User: What surface does this minibinder cover? The target is a bifunctional hydroxymethylpyrimidine kinase/phosphomethylpyrimidine kinase from Eubacteriales, possibly just one domain of it.

Target sequence: MVTPNLTEALILIGENLNNTNLNESNLVNIAKQVSNLGPSKVVITGIKIKDYIYNLSFDKNLDEAYFTSSPFNNISYSGTGDIFTSILTGMILNGHSLKNSVIKANNFISNVISYTSKFDTDRNDGVMFEMFLNELTN

Starting design, 90 residues: SREAILDVIDRVLGIEDEVSGRSDDPRLKAMVRRNGRRVRRMRRESARTGRLSDPAAIRMFAGLTAILRRGGYSSAEVRAIILDSVADLQ

Structure prediction before any mutation:
């Protein structure tokens, strides 16, 4: 499984962002091309279109693509990309489908952002993820 | 499977111990000790039940991520290390 952002995915397949039309069909084709490099599971993260951020998952074995979205106005915290991969990997380990794993990861990140915003902290303090984890434990 | 879960847990523990062994940072070493105690408890439970709960799995990989970030790994390196730990389960 690989979890590139859009720029990294384009580099992997030898494409240029300036030459890429960001519609659903083209994004799914990008994910399929990344999957053809070897990995059966691909998640392209951080796809910014207008006011929304999308994550595109593609499972080659199911021939299944799925988009998740959130408003672009969400505060971006430093290092959330690797936290997303951490959550996604944990769900895959537990036998969840790629689609359900991405849904759970997106919901968890949205909850972390909501929780962190209540404390009026500097958004460069991505460590609020650790505080949120402490809220989840017994 | 039980064996697959335990193998992944053992890989996570091994990575954290290796990162700690390369470092003189006392805060990183403390993080590894603390997370290692938690993950070994999870391993014992998983050995008995054949299962790892969703919250436990998330906490294990989030702990690994925090250790790798403190250890000076880039976001891309962290993602690669995490994904490699489960590569054999595909």
């Amino acid at each position: 499984m690989v979890t590139p952002n859009l720029t990294e995915a384009l580099i992997l397949i030898g494409e240029n962002l300036n030459n890429t039309n960001l519609n659903e069909s083209n994004l799914v084709n990008i994910a399929k091309q990344v999957s053809n490099l070897g990995p059966s599971k691909v998640v392209i993260t951080g796809i910014k279109i207008k006011d929304y951020i999308y994550n595109l998952s593609f499972d080659k074995n199911l021939d299944e693509a799925y988009f998740t979205s959130s408003p672009f106005n969400n505060i971006s915290y430093s290092g959330t990309g690797d936290i997303f991969t951490s959550i996604l990997t944990g769900m895959i380990l537990n036998g969840h489908s790629l689609k359900n794993s991405v849904i759970k990861a997106n919901n968890f990140i949205s909850n972390v952002i909501s929780y962190t915003s209540k404390f009026d902290t500097d958004r460069n303090d991505g460590v609020m993820f650790e505080m949120f984890l402490n809220e989840l434990t017994n | 499977s039980r064996e697959a879960i335990l193998d992944v847990i053992d890989r996570v523990l091994g990575i954290e111990d290796e990162v700690s062994g390369r470092s003189d940072d006392p805060r990183l070493k403390a993080m590894v000790r603390r997370n290692g105690r938690r993950v070994r408890r999870m391993r014992r439970e998983s050995a008995r039940t054949g299962r790892l709960s969703d919250p436990a799995a998330i906490r294990m990989f989030a702990g690994l991520t925090a250790i790798l970030r403190r250890g000076g790994y880039s976001s891309a390196e962290v993602r690669a290390i995490i994904l490699d730990s489960v590569a054999d389960l595909q």

Model: It covers a mostly helical surface, centered on the target helix that runs from around D82 to N94 and flanked by residues near both ends of the target chain. The binder meets it mainly with its third and fourth helices. All structures and binding effects here are computed, judged from a modelled interface rather than measured.

User: What does the first step, D54S+F61I, do?

Model: In the binder's third helix, D54 hydrogen-bonds to target N94 and H96 and touches M91, while F61 lies across target S86, T89, G90 and L93. Predicted affinity is far lower, and the starting design stays. The binder has no reliable placement, so there are no new contacts to read, and either change could be responsible.

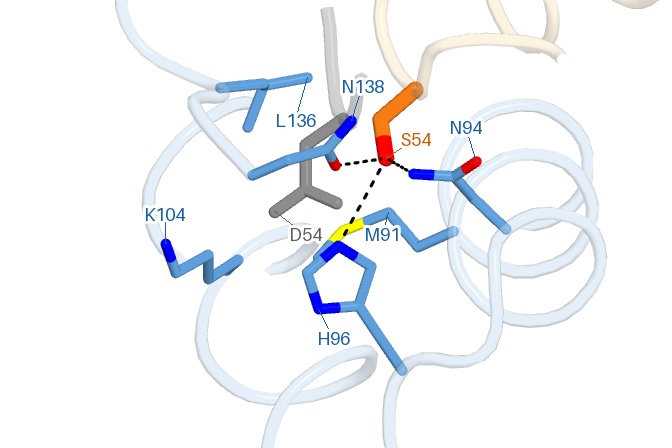
D54S near target M91, N94 and H96, with the old side chain gray, the new one orange and target residues blue. Dashes in these pictures mark polar contacts in a single prediction; only those that persist from model to model count as bonds in the text.

User: What about A62K?

Model: Binder A62, also in the third helix, touches target F129. The change is computed to be unfavorable and is dropped. Lysine still reaches F129, but binder I58 loses target M91 and F108. A charged side chain may suit this largely nonpolar spot poorly.

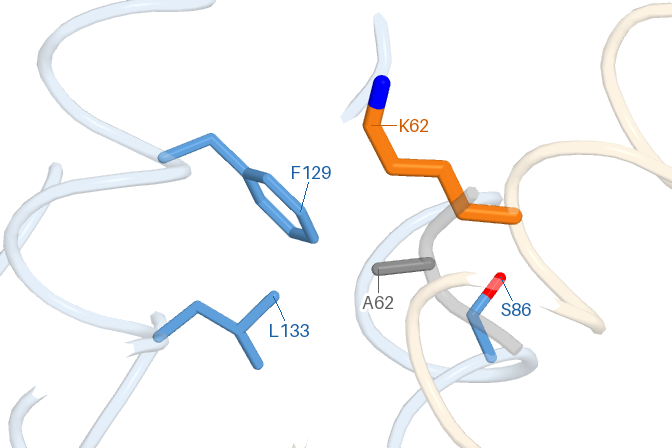
A62K beside target S86, F129 and L133.

User: And F61V on its own?

Model: This replaces the binder ring covering target S86, T89, G90 and L93. Predicted affinity falls sharply, so F61 stays. Again the model cannot place the binder with confidence. Glycine leaves a hollow on a helix surface, and a broad ring probably fills the one at target G90 better than a short, branched side chain.

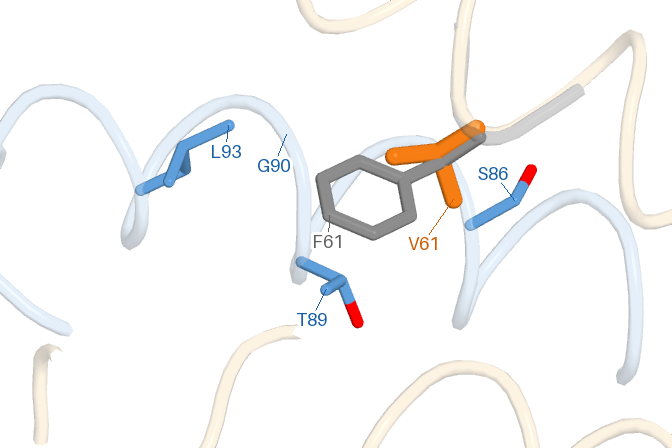
F61V with target S86, T89, G90 and L93.

User: How does I5F fare?

Model: I5, in the binder's first helix, only grazes target L93. Predicted affinity is about the same, and the change is not kept. The ring rests against L93, but that residue already has several binder partners, so another may add little.

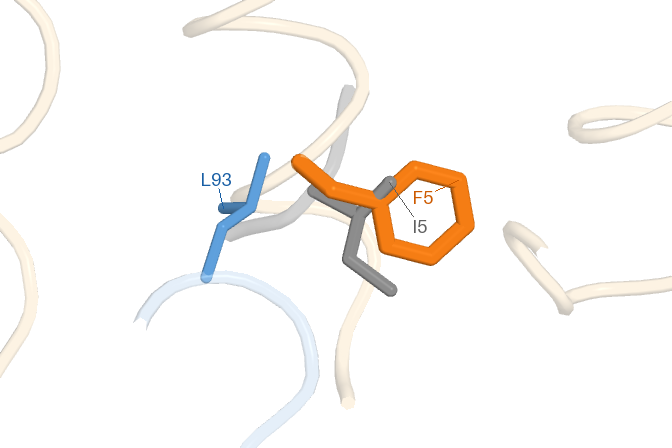
I5F next to target L93.

User: What happens with A62I?

Model: This returns to the binder alanine touching target F129. It is computed to be favorable and enters the working design. Isoleucine meets target I83, and binder P55 gains target L136. Given the lysine result, the site seems to welcome extra bulk that is nonpolar.

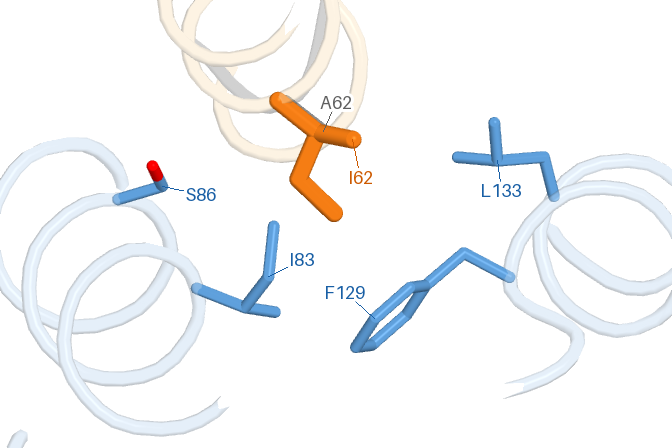
A62I among target I83, S86, F129 and L133.

User: What does L83A do?

Model: L83, in the binder's fourth helix, contacts target M1, V2, T3 and T85. Predicted affinity is higher, so alanine is carried forward. It retains only M1, but binder R79 now hydrogen-bonds to the backbone of target T3 and lies against G81. The smaller side chain may let the helix settle more closely.

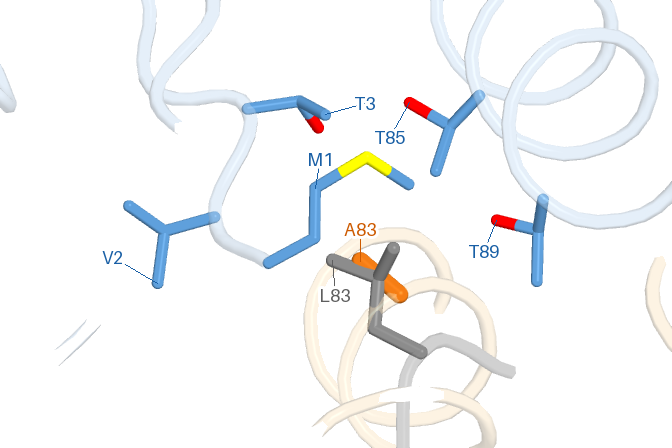
L83A near target M1, V2, T3 and T85.

User: And A57S+V78T?

Model: Binder A57 sits against target G90, and binder V78 against target D82. The pair is computed to be favorable, and both join the working design. S57 hydrogen-bonds to target N94 and the G90 backbone, while T78 has no lasting target partner. The new bonds are a plausible cause, but this step cannot separate the changes.

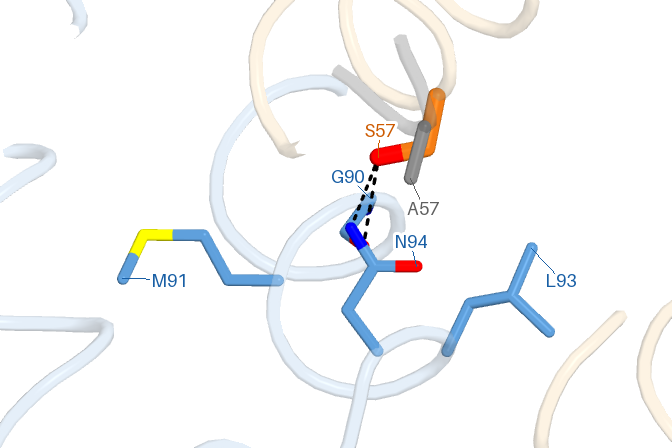
A57S beside target G90, L93 and N94.

User: What about S57A+A76F?

Model: Binder S57 makes those hydrogen bonds, and A76, in the fourth helix, just brushes target E8. The pair is computed to be neutral and is set aside. A57 keeps its G90 contact without the bonds, and F76 leans on E8. A loss and a gain may cancel, or neither may matter much.

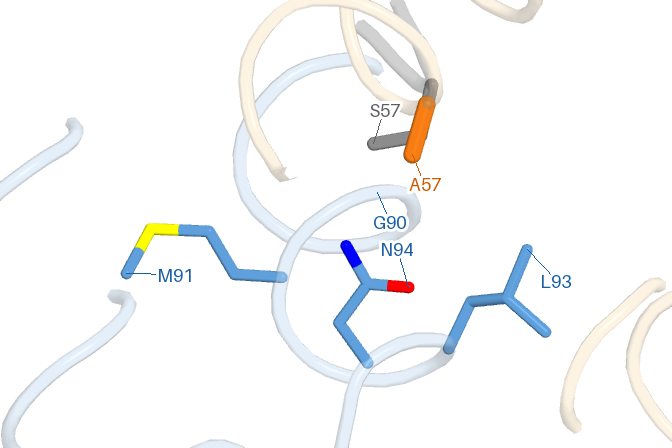
S57A beside target G90, L93 and N94.

User: How does R22K+D54V+A76F+I82V turn out?

Model: Binder R22 has no stable target contact, and A76 skims target E8. Binder D54 now bonds with target N94, H96 and K104, while binder I82 touches target T85 and T89. Predicted affinity is higher, and all four changes enter the working design.

V54 lies against target N94, L136, T137 and N138, with a backbone hydrogen bond to N138. F76 reaches target L12 as well as E8, V82 keeps the same partners, and K22 stays off the target. Added nonpolar contact at both ends of the interface may explain the gain, though no single change can take the credit.

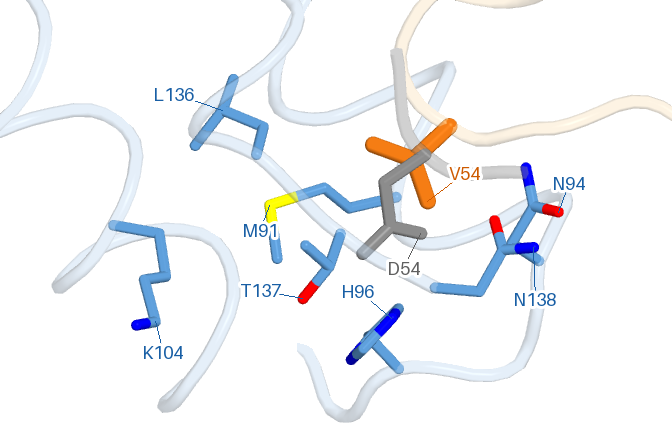
D54V among target N94, H96, K104, L136, T137 and N138.

User: What comes of I58V+F61Q+F76H+L89M?

Model: Binder I58 touches target S86, I87 and L133, and F61 covers the patch around target G90. Binder F76 meets target E8 and L12, and binder L89, in the tail, meets target L93. The set is computed to be unfavorable and is discarded.

Q61 hydrogen-bonds to target T89 but leaves G90 and L93, and H76 bonds to E8 but leaves L12. V58 shifts toward target G90 and L136, while M89 keeps L93. The new hydrogen bonds probably fail to repay the lost nonpolar cover.

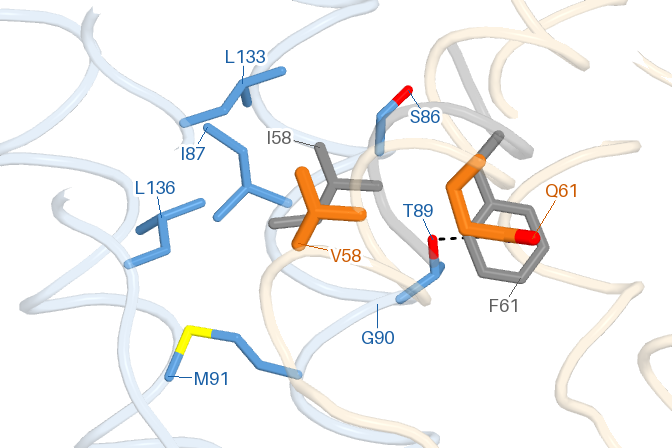
I58V+F61Q with target S86, I87, T89, G90, L133 and L136.

User: And V8Q+F76N+V86M+L89D?

Model: Binder V8, V86 and L89 surround target L93, with V86 also touching target M1, T89 and I92. Binder F76 covers target E8 and L12. Predicted affinity is much lower, so none is kept.

Q8 still touches L93, and M86 loses M1. N76 bonds to E8 without reaching L12, and D89 abandons L93 to bond with target S40 and N61. Binder R79 also loses its salt bridge to E8. Putting polar groups at nonpolar patches is a likely cost, though the blame cannot be divided.

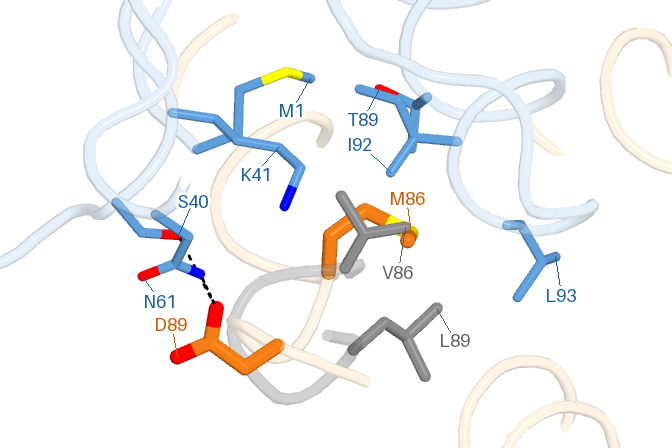
V86M+L89D near target M1, S40, N61, I92 and L93.

User: What about V8T+R59D+R79K+A87R?

Model: Binder V8 touches target L93, R59 touches target L133, and A87 grazes target M1. Binder R79 forms a salt bridge with target E8, bonds to the T3 backbone and contacts G81 and T85. This combination is computed to be unfavorable, leaving the working design as it is.

T8 keeps L93, but D59 and R87 find no consistent partner. K79 holds E8 and T85 while losing T3 and G81. Lysine lacks arginine's broad, branched end for bridging several partners, which may be part of the cost.

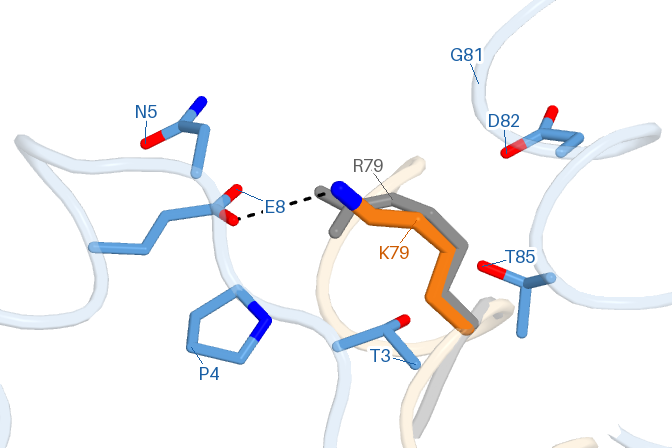
R79K with target T3, E8, G81 and T85.

User: How does S53L+V86Y fare?

Model: Binder S53, in a loop, lightly touches target N94 and N138, while binder V86 nestles among target M1, T89, I92 and L93. Predicted affinity drops, and neither is adopted. L53 remains marginal, and Y86 retains only I92, suggesting that the ring is too large for valine's niche.

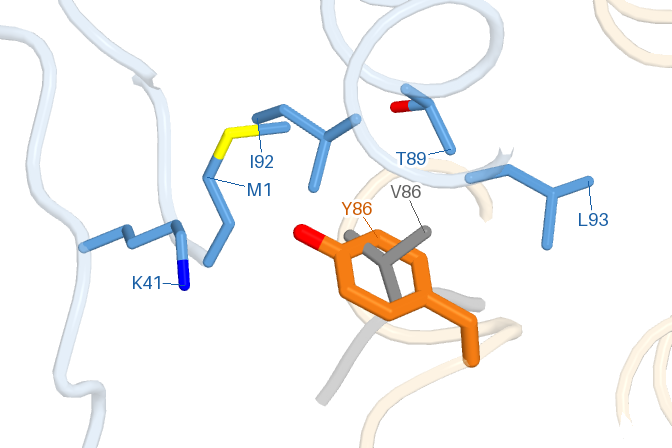
V86Y near target M1, T89, I92 and L93.

User: What does S57T do?

Model: Binder S57 now touches target G90 and hydrogen-bonds to N94. Predicted affinity is essentially unchanged, so serine stays. Threonine makes the same contacts, presumably because it offers the same hydroxyl and its extra methyl is tolerated.

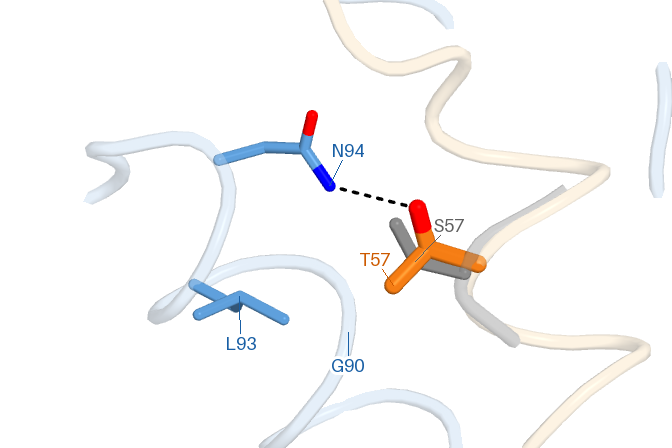
S57T beside target G90, L93 and N94.

User: And I58Y+F76N?

Model: Binder I58 sits among target S86, I87 and L133, and binder F76 against target E8 and L12. The pair is computed to be strongly unfavorable and is dropped.

Y58 spreads over target I87, G90, M91, L133 and L136, but the backbone bonds from binder L52 to target N94 and from binder V54 to target N138 disappear. N76 loses L12. Tyrosine may wedge that end of the interface apart, although the lost ring at binder position 76 could also matter.

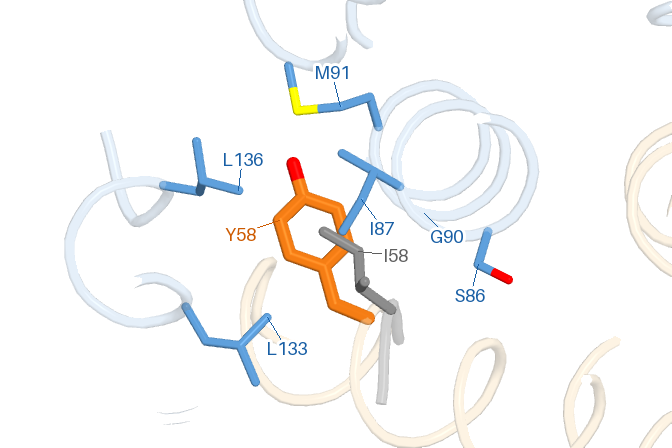
I58Y among target I87, G90, M91, L133 and L136.

User: What happens with I62Y?

Model: Binder I62 contacts target I83 and F129. The change is computed to be neutral, and isoleucine remains. Tyrosine keeps both partners, adds target D82 and makes a backbone bond to target S86. The site apparently accepts a ring, but the extra contacts bring no predicted gain.

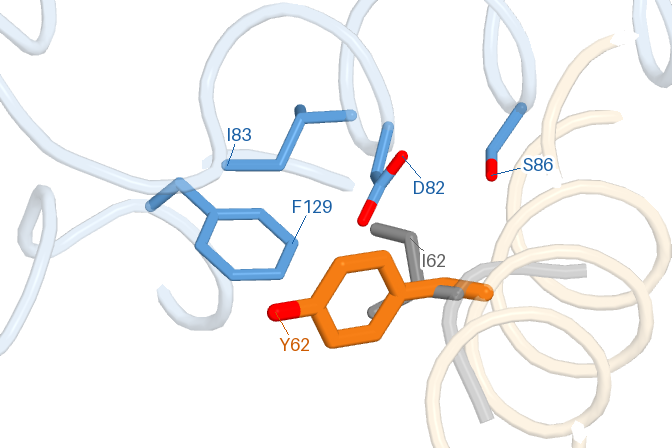
I62Y with target D82, I83, S86 and F129.

User: And S53Y?

Model: Binder S53 only skims target N94 and N138. Predicted affinity holds about level, and the change is left out. Tyrosine brushes those residues and target N134, so this loop position probably lies too far out for its side chain to contribute much.

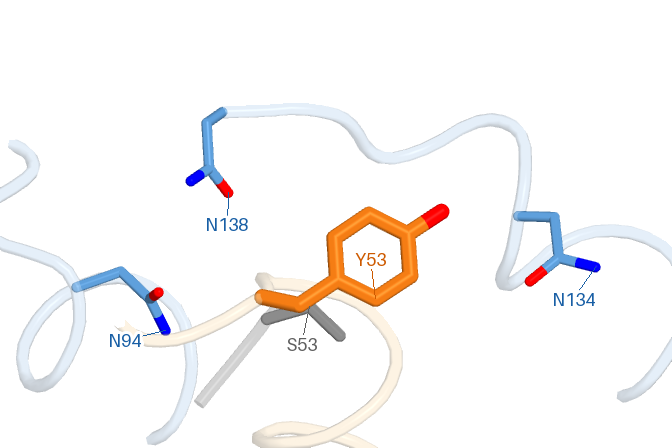
S53Y near target N94, N134 and N138.

User: How about S57N+A83Y?

Model: Binder S57 contacts target G90 and N94, and binder A83 touches target M1. Predicted affinity is lower, so both stay as they are.

N57 bonds to the G90 backbone in place of N94. Y83 contacts target M1, V2, T3 and T85, hydrogen-bonding to both threonines, but binder F76 loses target L12 and binder R79 loses target G81. As with the original leucine, bulk here may hold the fourth helix away, though N57 could share the blame.

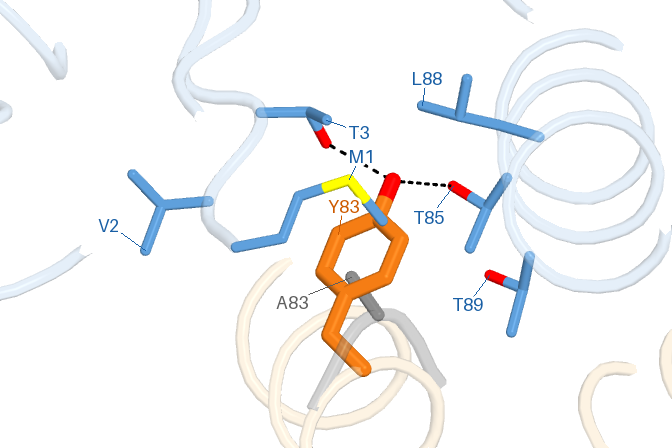
A83Y beside target M1, V2, T3 and T85.

User: What does R69K+F76Y+R79I+S85N do?

Model: Binder R69 forms a salt bridge with target D82, and F76 meets target E8 and L12. Binder R79 links target T3, E8, G81 and T85, while binder S85 grazes target T89. The computed effect is strongly unfavorable, and nothing is carried forward.

K69 preserves the salt bridge, Y76 keeps both partners, and N85 sits clear of the target. I79 merely brushes target M1, V2 and T3. Losing arginine's charge and hydrogen bonding there is the likeliest cause, though it is not tested alone.

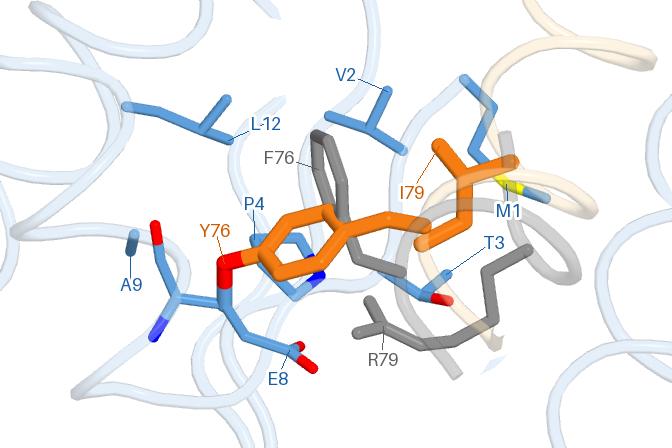
R79I+F76Y near target M1, T3, E8 and L12, with the old binder laid onto the new pose.

User: Which design comes out best overall?

Model: The working design, carrying R22K+D54V+A57S+A62I+A76F+V78T+I82V+L83A. Its predicted affinity is far higher than the starting design's, and its interface is modelled with confidence.

Final sequence: SREAILDVIDRVLGIEDEVSGKSDDPRLKAMVRRNGRRVRRMRRESARTGRLSVPASIRMFIGLTAILRRGGYSSFETRAIVADSVADLQ

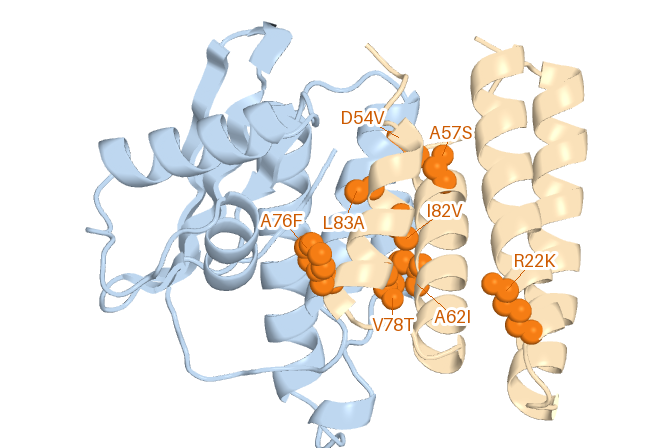
The whole final complex, with the target pale blue, the binder pale orange and the side chains that differ from the start as orange spheres.

User: So what does this target want from a binder?

Model: The predictions favor nonpolar cover along its central helix, with positive charges toward its acidic residues. The clearest single changes support phenylalanine at binder position 61 over target G90, a sizable uncharged side chain at 62 by target I83 and F129, and a small one at 83 by target M1.

Evidence from combined changes is less certain. On the binder, it favors I58 by target I87 and L133, V54 against the target's C-terminus, F76 over target L12, and aliphatic side chains at 8, 86 and 89 around target L93. Binder 57 suits a small hydroxyl side chain facing target N94. Binder R79 bridges target E8 and the T3 backbone, and binder R69 pairs with target D82.

The predictions argue against shrinking binder F61, placing lysine at 62, and probably against replacing R79 or putting large rings at 58, 83 or 86. Added bulk at binder 5 or 53 gains nothing apparent, and new hydrogen bonds do not seem to make up for uncovering the target's nonpolar patches.